# Nanobody replacements against a bacterial DUF721 protein

A phenylalanine projects from a helix of the target, a bacterial DUF721 domain-containing protein. It marks a mostly helical site where greasy side chains lie beside charged ones, and the binder facing it is a nanobody (VHH).

Target sequence: MKSKRKKTKGFDSLSDILPNVINTFRHSPDEKLLQVFEIWNQAVGESVSQNAQPSAFKGRLLLVEVNSSVWMHQLQFLKEDIIRKINETMEEEVVEDIKFKIGTP

Starting nanobody: QVQLVESGGGSVQPGGSLRLSCVVSGYTSSVIKTGWFRQVPGKGLEWVSGIRRSDGATYYADSVKGRFTISQDNAKNTVYLQMNSLKPEDTAMYYCAAAALPPGTGGLVIYWGKGTQVTVSS

Predicted complex (target, then binder):
């Protein structure tokens, strides 16, 4: 993004630096995945979390590894509700869609 | 806390139609979505369709799109699955399921019905 900065009088260097560092850190793909991982059990419950785990982000697509086709089908049933719960807990639209794939969680 | 009772299964010829019903009772205010799964003999459980209680949004597996229609009557706590153009591959035990957020659990819980058999054969 091009920044057209006016000359800033009374610039608070720490205030300006901290928000930029925080925003950069918060938008890191690894940081978002860790944050989602931390709330995963709360969002889906213990039983589901033992059989399905977030594995990566591809943009706003959350990849979730699931250990069986039975669990995959149950999670397809819940997909939109899981997205809502994650985004509400994160207070940000972090996930737009989820793709489930069979794998070892 | 939530009970589901399916009905409307039976035997039909290919190309036929059936309507399944699922009556949801108990702590129904915790239910956010109701749907259908099926289990084909020798295969695992397969999601078929879902409907969100609050706004009536509908969802379908690709294998049934255009042939099956899910609907709800919230005044009767009943969900329906209209199955048209039935194929032998649709032969399965069909289960009604409800997704709920019961107080104090912090997570989604699925309640299951007993199932109703659908058989499509000539």
């Amino acid at each position: 993004m091009k920044s057209k900065r006016k000359k800033t009088k009374g610039f608070d260097s720490l205030s300006d630096i901290l928000p930029n560092v925080i925003n950069t850190f918060r938008h890191s793909p690894d940081e978002k995945l860790l944050q989602v991982f931390e709330i995963w059990n709360q969002a889906v419950g213990e039983s589901v979390s033992q059989n399905a785990q977030p594995s990566a982000f591809k943009g706003r697509l959350l990849l979730v590894e699931v250990n069986s086709s039975v669990w995959m089908h149950q999670l397809q049933f819940l997909k939109e509700d899981i997205i809502r719960k994650i985004n509400e807990t994160m207070e940000e639209e972090v996930v737009e869609d989820i793709k489930f794939k069979i794998g070892t969680p | 806390q939530v009970q589901l009772v399916e009905s409307g299964g039976g035997s039909v010829q290919p190309g036929g139609s059936l309507r399944l019903s699922c009556v949801v009772s108990g702590y129904t205010s915790s239910v956010i979505k109701t749907g259908w799964f099926r289990q084909v003999p020798g295969k695992g459980l397969e999601w078929v369709s879902g409907i969100r209680r609050s706004d009536g949004a509908t969802y379908y597996a690709d294998s049934v799109k255009g042939r099956f229609t899910i609907s709800q009557d919230n005044a009767k706590n009943t969900v329906y699955l209209q199955m048209n153009s039935l194929k032998p591959e649709d032969t399965a035990m069909y289960y009604c399921a409800a997704a709920a957020l019961p107080p104090g659990t912090g997570g989604l819980v699925i309640y299951w019905g007993k199932g109703t058999q659908v058989t499509v054969s000539s």

All structures and binding changes here are computational predictions, not experimental observations. Numbering runs sequentially along each chain and follows no antibody scheme.

That phenylalanine is target F77. At the start it meets the binder's K33 in CDR1, F37 and W47 in the framework, and A99 in CDR3. Binder K33 also forms salt bridges with target E80 and D81, while binder L108 and I110 rest against target L78. Each trial makes one replacement in the working design, the best so far, and is compared with it.

## Trial 1: P to L at position 102

This CDR3 replacement is expected to enhance affinity. Neither proline nor leucine holds a lasting contact with the target, but binder G106 gains a backbone hydrogen bond to target K85. Removing the proline's constraint may let the loop settle differently. L102 enters the working design.

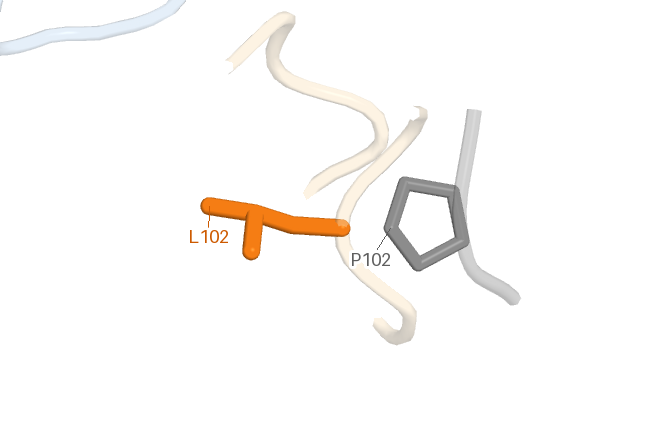
P to L at position 102, with the old side chain gray and the new one orange; target residues, blue in these close-ups, are too distant to appear. These views use one predicted model apiece and draw its polar contacts as dashes; some don't hold up in repeat predictions, and the text doesn't count them.

## Trial 2: Y to R at position 59

Predicted binding is essentially unchanged by this CDR2 replacement. Tyrosine lies against target E80. Arginine keeps that contact and adds a salt bridge to it, but also comes near the positive target K79, which may cancel the benefit. Y59 stays.

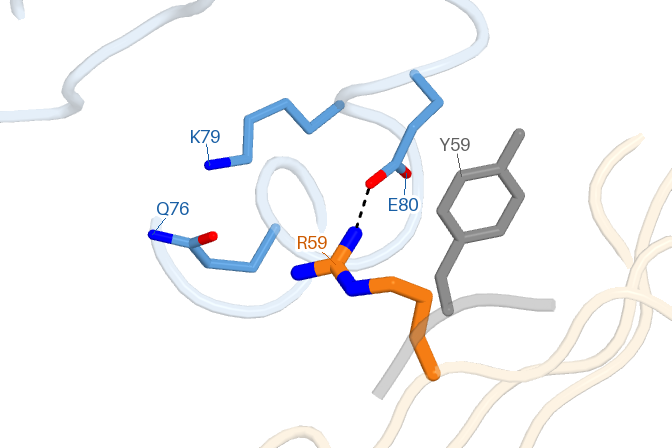
Y to R at position 59, with target Q76, K79 and E80.

## Trial 3: D to I at position 55

Predicted affinity falls sharply. The CDR2 aspartate only grazes target R84, and the isoleucine variant cannot be placed on the target with confidence. A negative charge may be useful near that arginine, or aspartate may support the loop's shape. D55 stays.

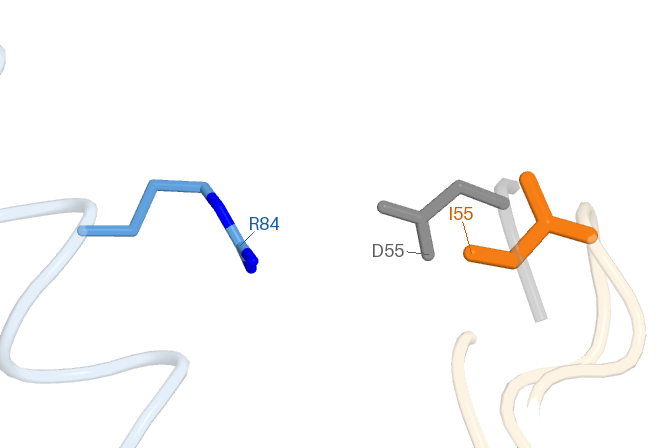
D to I at position 55, with target R84.

## Trial 4: S to R at position 54

This replacement leaves predicted binding about the same. Neither side chain engages the target consistently, which suggests that this CDR2 position has room for a large, charged residue but nothing to gain from it. The serine is kept.

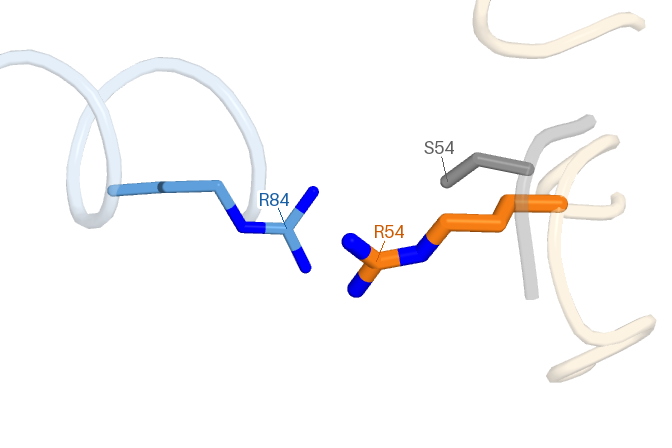
S to R at position 54, with target R84.

## Trial 5: K to Q at position 33

This CDR1 replacement is expected to reduce affinity greatly. Lysine lies along target F77, hydrogen-bonds to its backbone and bridges to both target E80 and D81. With glutamine, no reliable binding arrangement emerges. A shorter, neutral side chain cannot form those salt bridges, the likely cause of the loss. K33 stays.

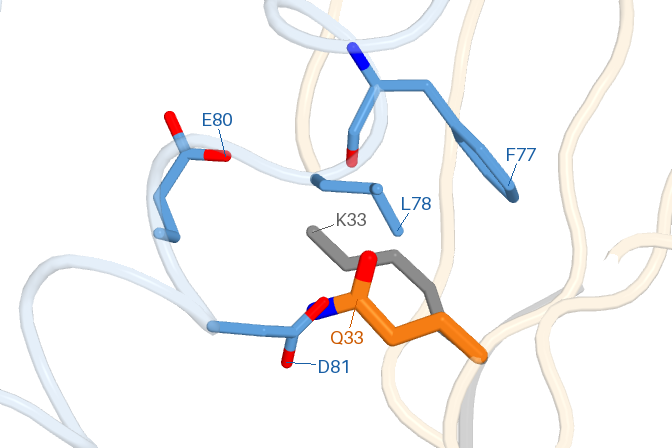
K to Q at position 33, laid onto the earlier design's pose, with target F77, L78, E80 and D81.

## Trial 6: Y to F at position 59

Predicted affinity holds roughly steady. Phenylalanine rests against target E80 just as tyrosine does, so the hydroxyl appears dispensable. The working design keeps its tyrosine.

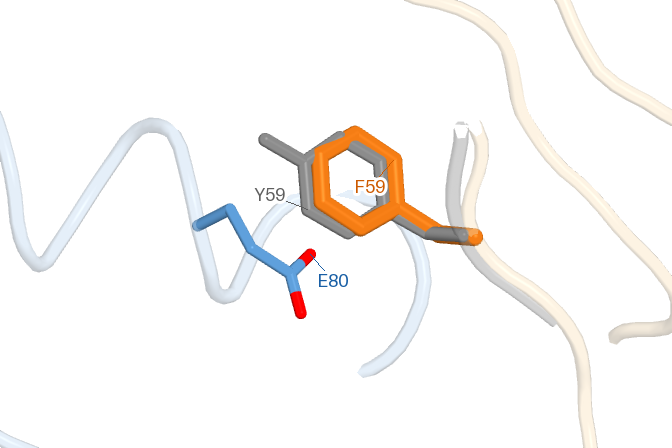
Y to F at position 59, with target E80.

## Trial 7: G to S at position 35

Predicted binding is strongly reduced. The CDR1 glycine just brushes target F77. Serine hydrogen-bonds to target Q74, but the nanobody shifts: binder F37 loses target H73 and F77, and binder E46 also loses H73. The new bond seems a poor trade for that framework packing, and G35 stays.

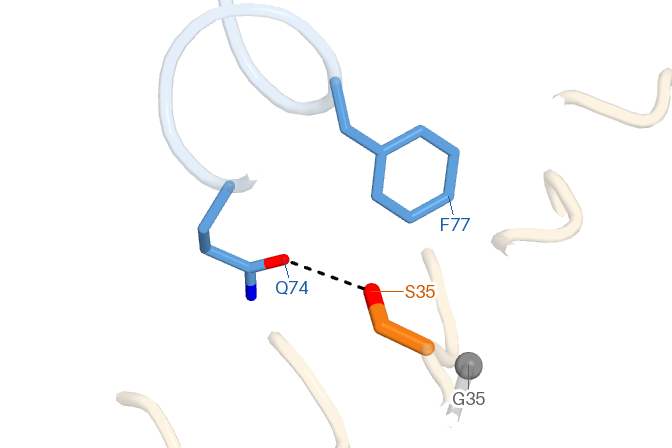
G to S at position 35, with the old binder laid onto the new pose, and target Q74 and F77.

## Trial 8: Y to L at position 59

Predicted affinity drops steeply. Leucine loses tyrosine's contact with target E80, and a new salt bridge from binder R52 to E80 does not make up the difference. Tyrosine, phenylalanine and arginine all reach E80, so the position seems to need a long or flat side chain. Y59 stays.

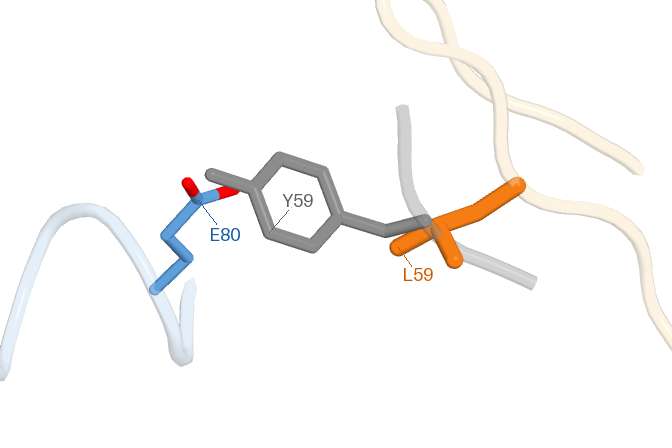
Y to L at position 59, with target E80.

## Trial 9: G to I at position 35

A large fall in predicted affinity follows. Where glycine lightly touches target F77, isoleucine adds branched bulk, and the modelled complex becomes uncertain. The side chain probably takes space that the target's ring needs. The glycine is kept.

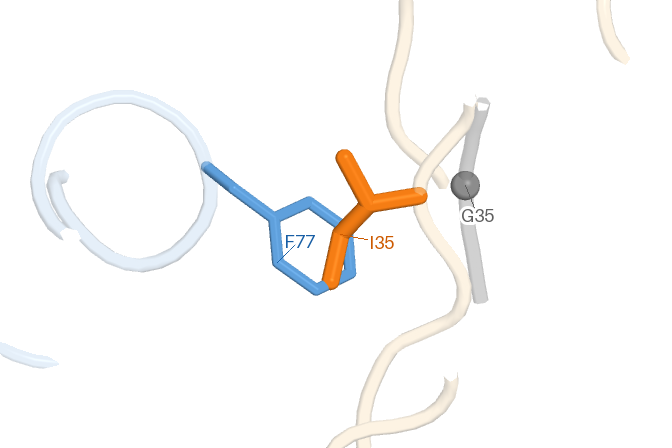
G to I at position 35, laid onto the earlier design's pose, with target F77.

## Trial 10: R to Y at position 52

This CDR2 replacement is expected to reduce affinity severely. Arginine lies against target R84 despite their matching charges, and the tyrosine variant has no dependable placement. Removing an apparent repulsion does not help, perhaps because the arginine also complements target E80 and D81 nearby. R52 stays.

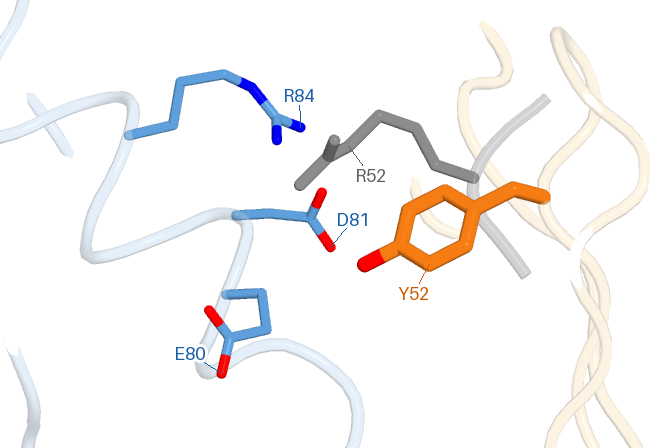
R to Y at position 52, with target E80, D81 and R84.

## Trial 11: G to P at position 35

Predicted binding is much reduced. Glycine's light touch on target F77 gives way to a complex that cannot be modelled confidently. Proline adds bulk and removes a backbone hydrogen-bond donor, and either could disturb this surface. G35 stays.

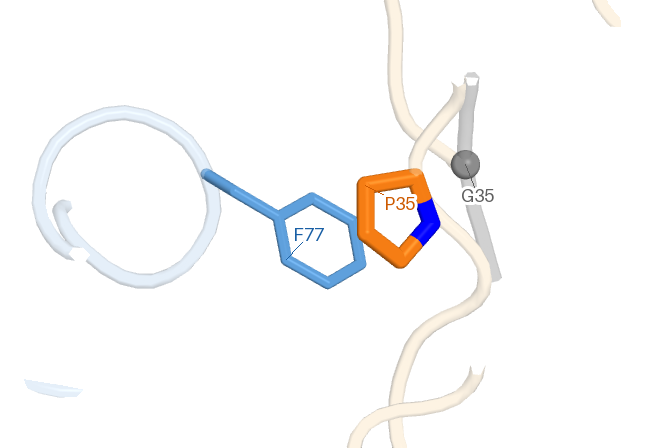
G to P at position 35, laid onto the earlier design's pose, with target F77.

## Trial 12: D to T at position 55

Predicted affinity falls. Threonine gives up aspartate's marginal contact with target R84. Farther off, binder L45 gains a backbone hydrogen bond to target H73, while binder W47 loses its packing there. Threonine and isoleucine are both neutral and branched near the backbone, so either charge or shape could explain the preference for D55, which stays.

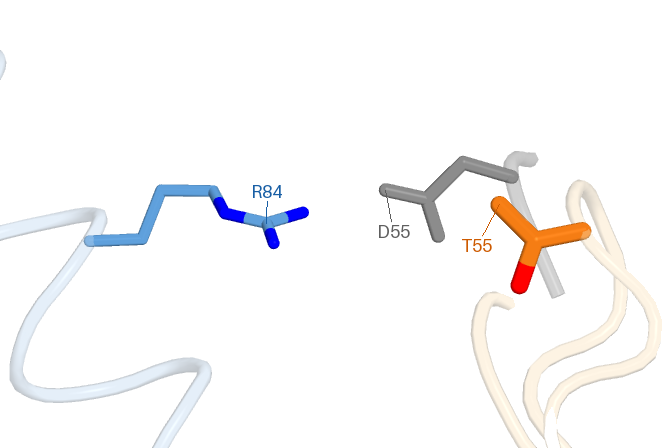
D to T at position 55, with target R84.

## Trial 13: G to A at position 35

Predicted affinity falls heavily. Adding just a methyl group where glycine skims target F77 leaves no trustworthy pose. With serine, isoleucine and proline also costly, there appears to be no room for a side chain here. The working design keeps G35.

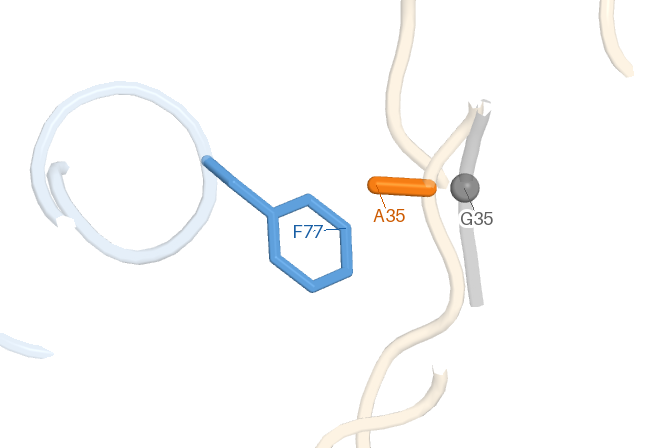
G to A at position 35, laid onto the earlier design's pose, with target F77.

## Trial 14: L to A at position 108

This CDR3 replacement is expected to reduce affinity. In the working design, leucine loosely touches a largely hydrophobic patch of target A43, V44, G45, V48, L78 and I82. Alanine makes no stable contact there, and binder I110 loses target L78 as well. Even loose coverage of the patch seems useful, and L108 stays.

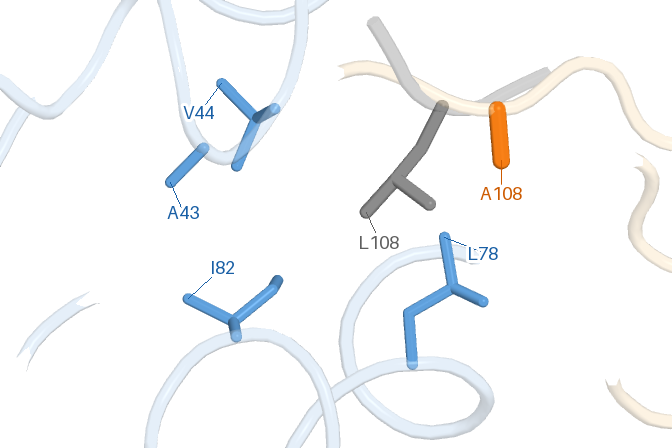
L to A at position 108, with target A43, V44, L78 and I82.

## Trial 15: A to Y at position 98

Predicted binding is sharply reduced. This CDR3 alanine sits at the fringe of target F77, and with tyrosine the nanobody finds no convincing placement. The large ring may crowd the binder's own surface around F77. A98 stays.

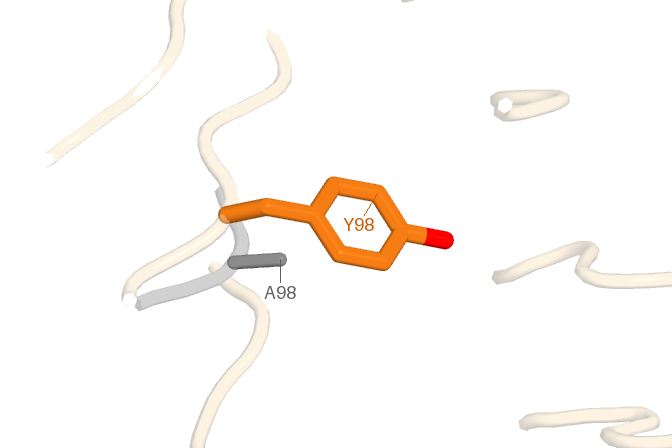
A to Y at position 98, with no target residue close enough to be drawn.

## Trial 16: A to G at position 99

Predicted affinity rises. Alanine presses against target F77, whereas glycine makes only glancing contact with target F77 and L78. The contacts alone do not explain the gain, though extra room or backbone freedom may let CDR3 fit better. G99 joins L102 in the working design.

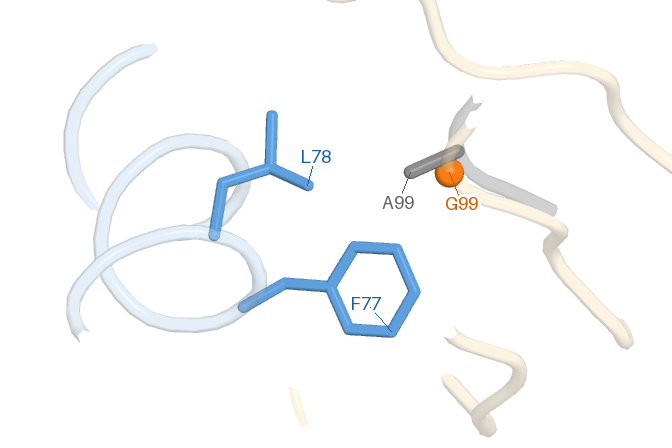
A to G at position 99, with target F77 and L78.

## Trial 17: T to L at position 105

Predicted binding is reduced. The CDR3 threonine brushes target Q42, and leucine brushes target E46 instead. Binder I32 and K33 gain contact with target L78, and binder R52 bridges to target D81. However, binder G106 loses its hydrogen bond to target K85, binder I110 leaves target L78, and binder W112 leaves target Q74. The losses in and beside CDR3 apparently outweigh the gains, and T105 stays.

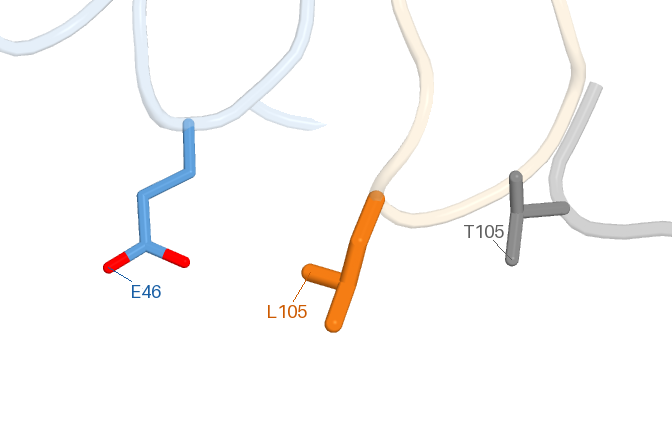
T to L at position 105, with the old binder laid onto the new pose, and target E46.

## Trial 18: K to Q at position 33

Repeated with G99 in place, this replacement again brings a large fall in predicted affinity. Lysine still contacts target F77 and pairs with target E80 and D81, and the glutamine variant again has no reliable pose. The altered CDR3 does not appear to lessen the need for K33, which is kept.

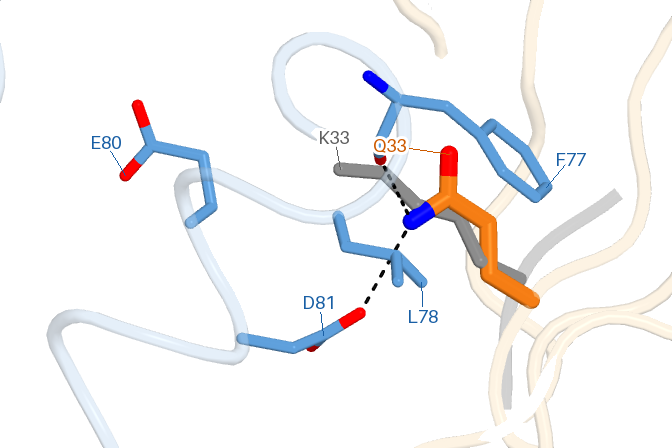
K to Q at position 33, with target F77, L78, E80 and D81.

## Trial 19: L to F at position 108

This replacement is expected to enhance affinity. Leucine by now rests against target L78 and I82. Phenylalanine keeps both, extends to target V44, D81 and K85, and forms a backbone-to-backbone hydrogen bond with V44. Binder R52 gains a salt bridge to target D81, while binder G106 loses its bond to K85. The larger ring seems to fill the patch that alanine leaves bare, and F108 is carried forward.

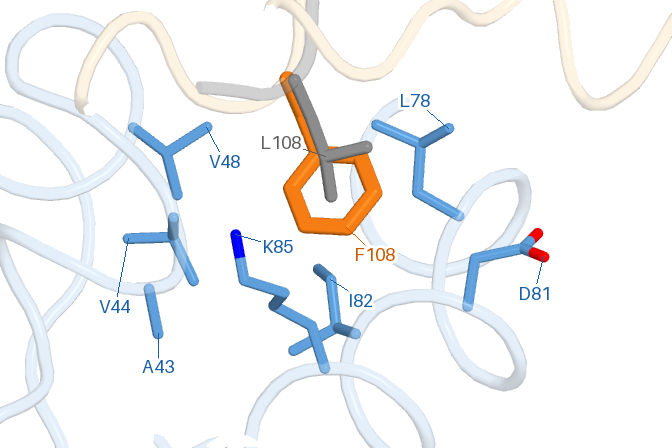
L to F at position 108, with target A43, V44, V48, L78, D81, I82 and K85.

## The resulting design

The best design overall carries three CDR3 replacements: P to L at position 102, A to G at position 99 and L to F at position 108. Its predicted binding is greatly improved over the start, and its interface is modelled with confidence.

Final nanobody: QVQLVESGGGSVQPGGSLRLSCVVSGYTSSVIKTGWFRQVPGKGLEWVSGIRRSDGATYYADSVKGRFTISQDNAKNTVYLQMNSLKPEDTAMYYCAAGALLPGTGGFVIYWGKGTQVTVSS

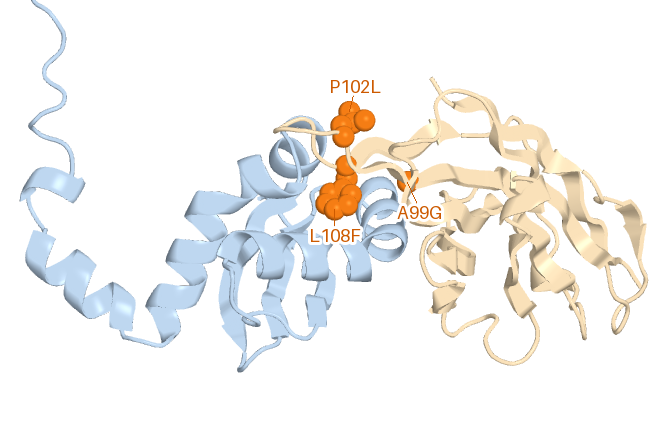
The whole final complex, with the target pale blue, the binder pale orange and the side chains that differ from the start as orange spheres.

## What this target wants from a binder

The predictions favor a close, uncrowded fit around target F77. Binder F37 and W47 supply aromatic walls and, with E46, I110 and W112, cover the stretch from target H73 to L78, although none of these five is replaced in the trials. Nearby, small residues do best: glycine at binder positions 35 and 99, and alanine over tyrosine at 98.

At target E80 and D81, the predictions favor positive partners, namely binder K33 and R52. Binder position 59 needs the reach to lie against E80, which tyrosine, phenylalanine and arginine provide. Near target R84, aspartate is preferred at binder position 55.

The target patch around V44, L78 and I82 favors a large hydrophobic side chain at binder position 108, with phenylalanine ahead of leucine and leucine ahead of alanine. Leucine is also favored over proline at binder position 102, probably through the loop's shape.

The predictions argue against adding any of the tested side chains at binder position 35, removing the charges at 33, 52 or 55, and placing leucine at 59 or 105. They also warn against counting on a new hydrogen bond or salt bridge when it comes at the cost of existing packing.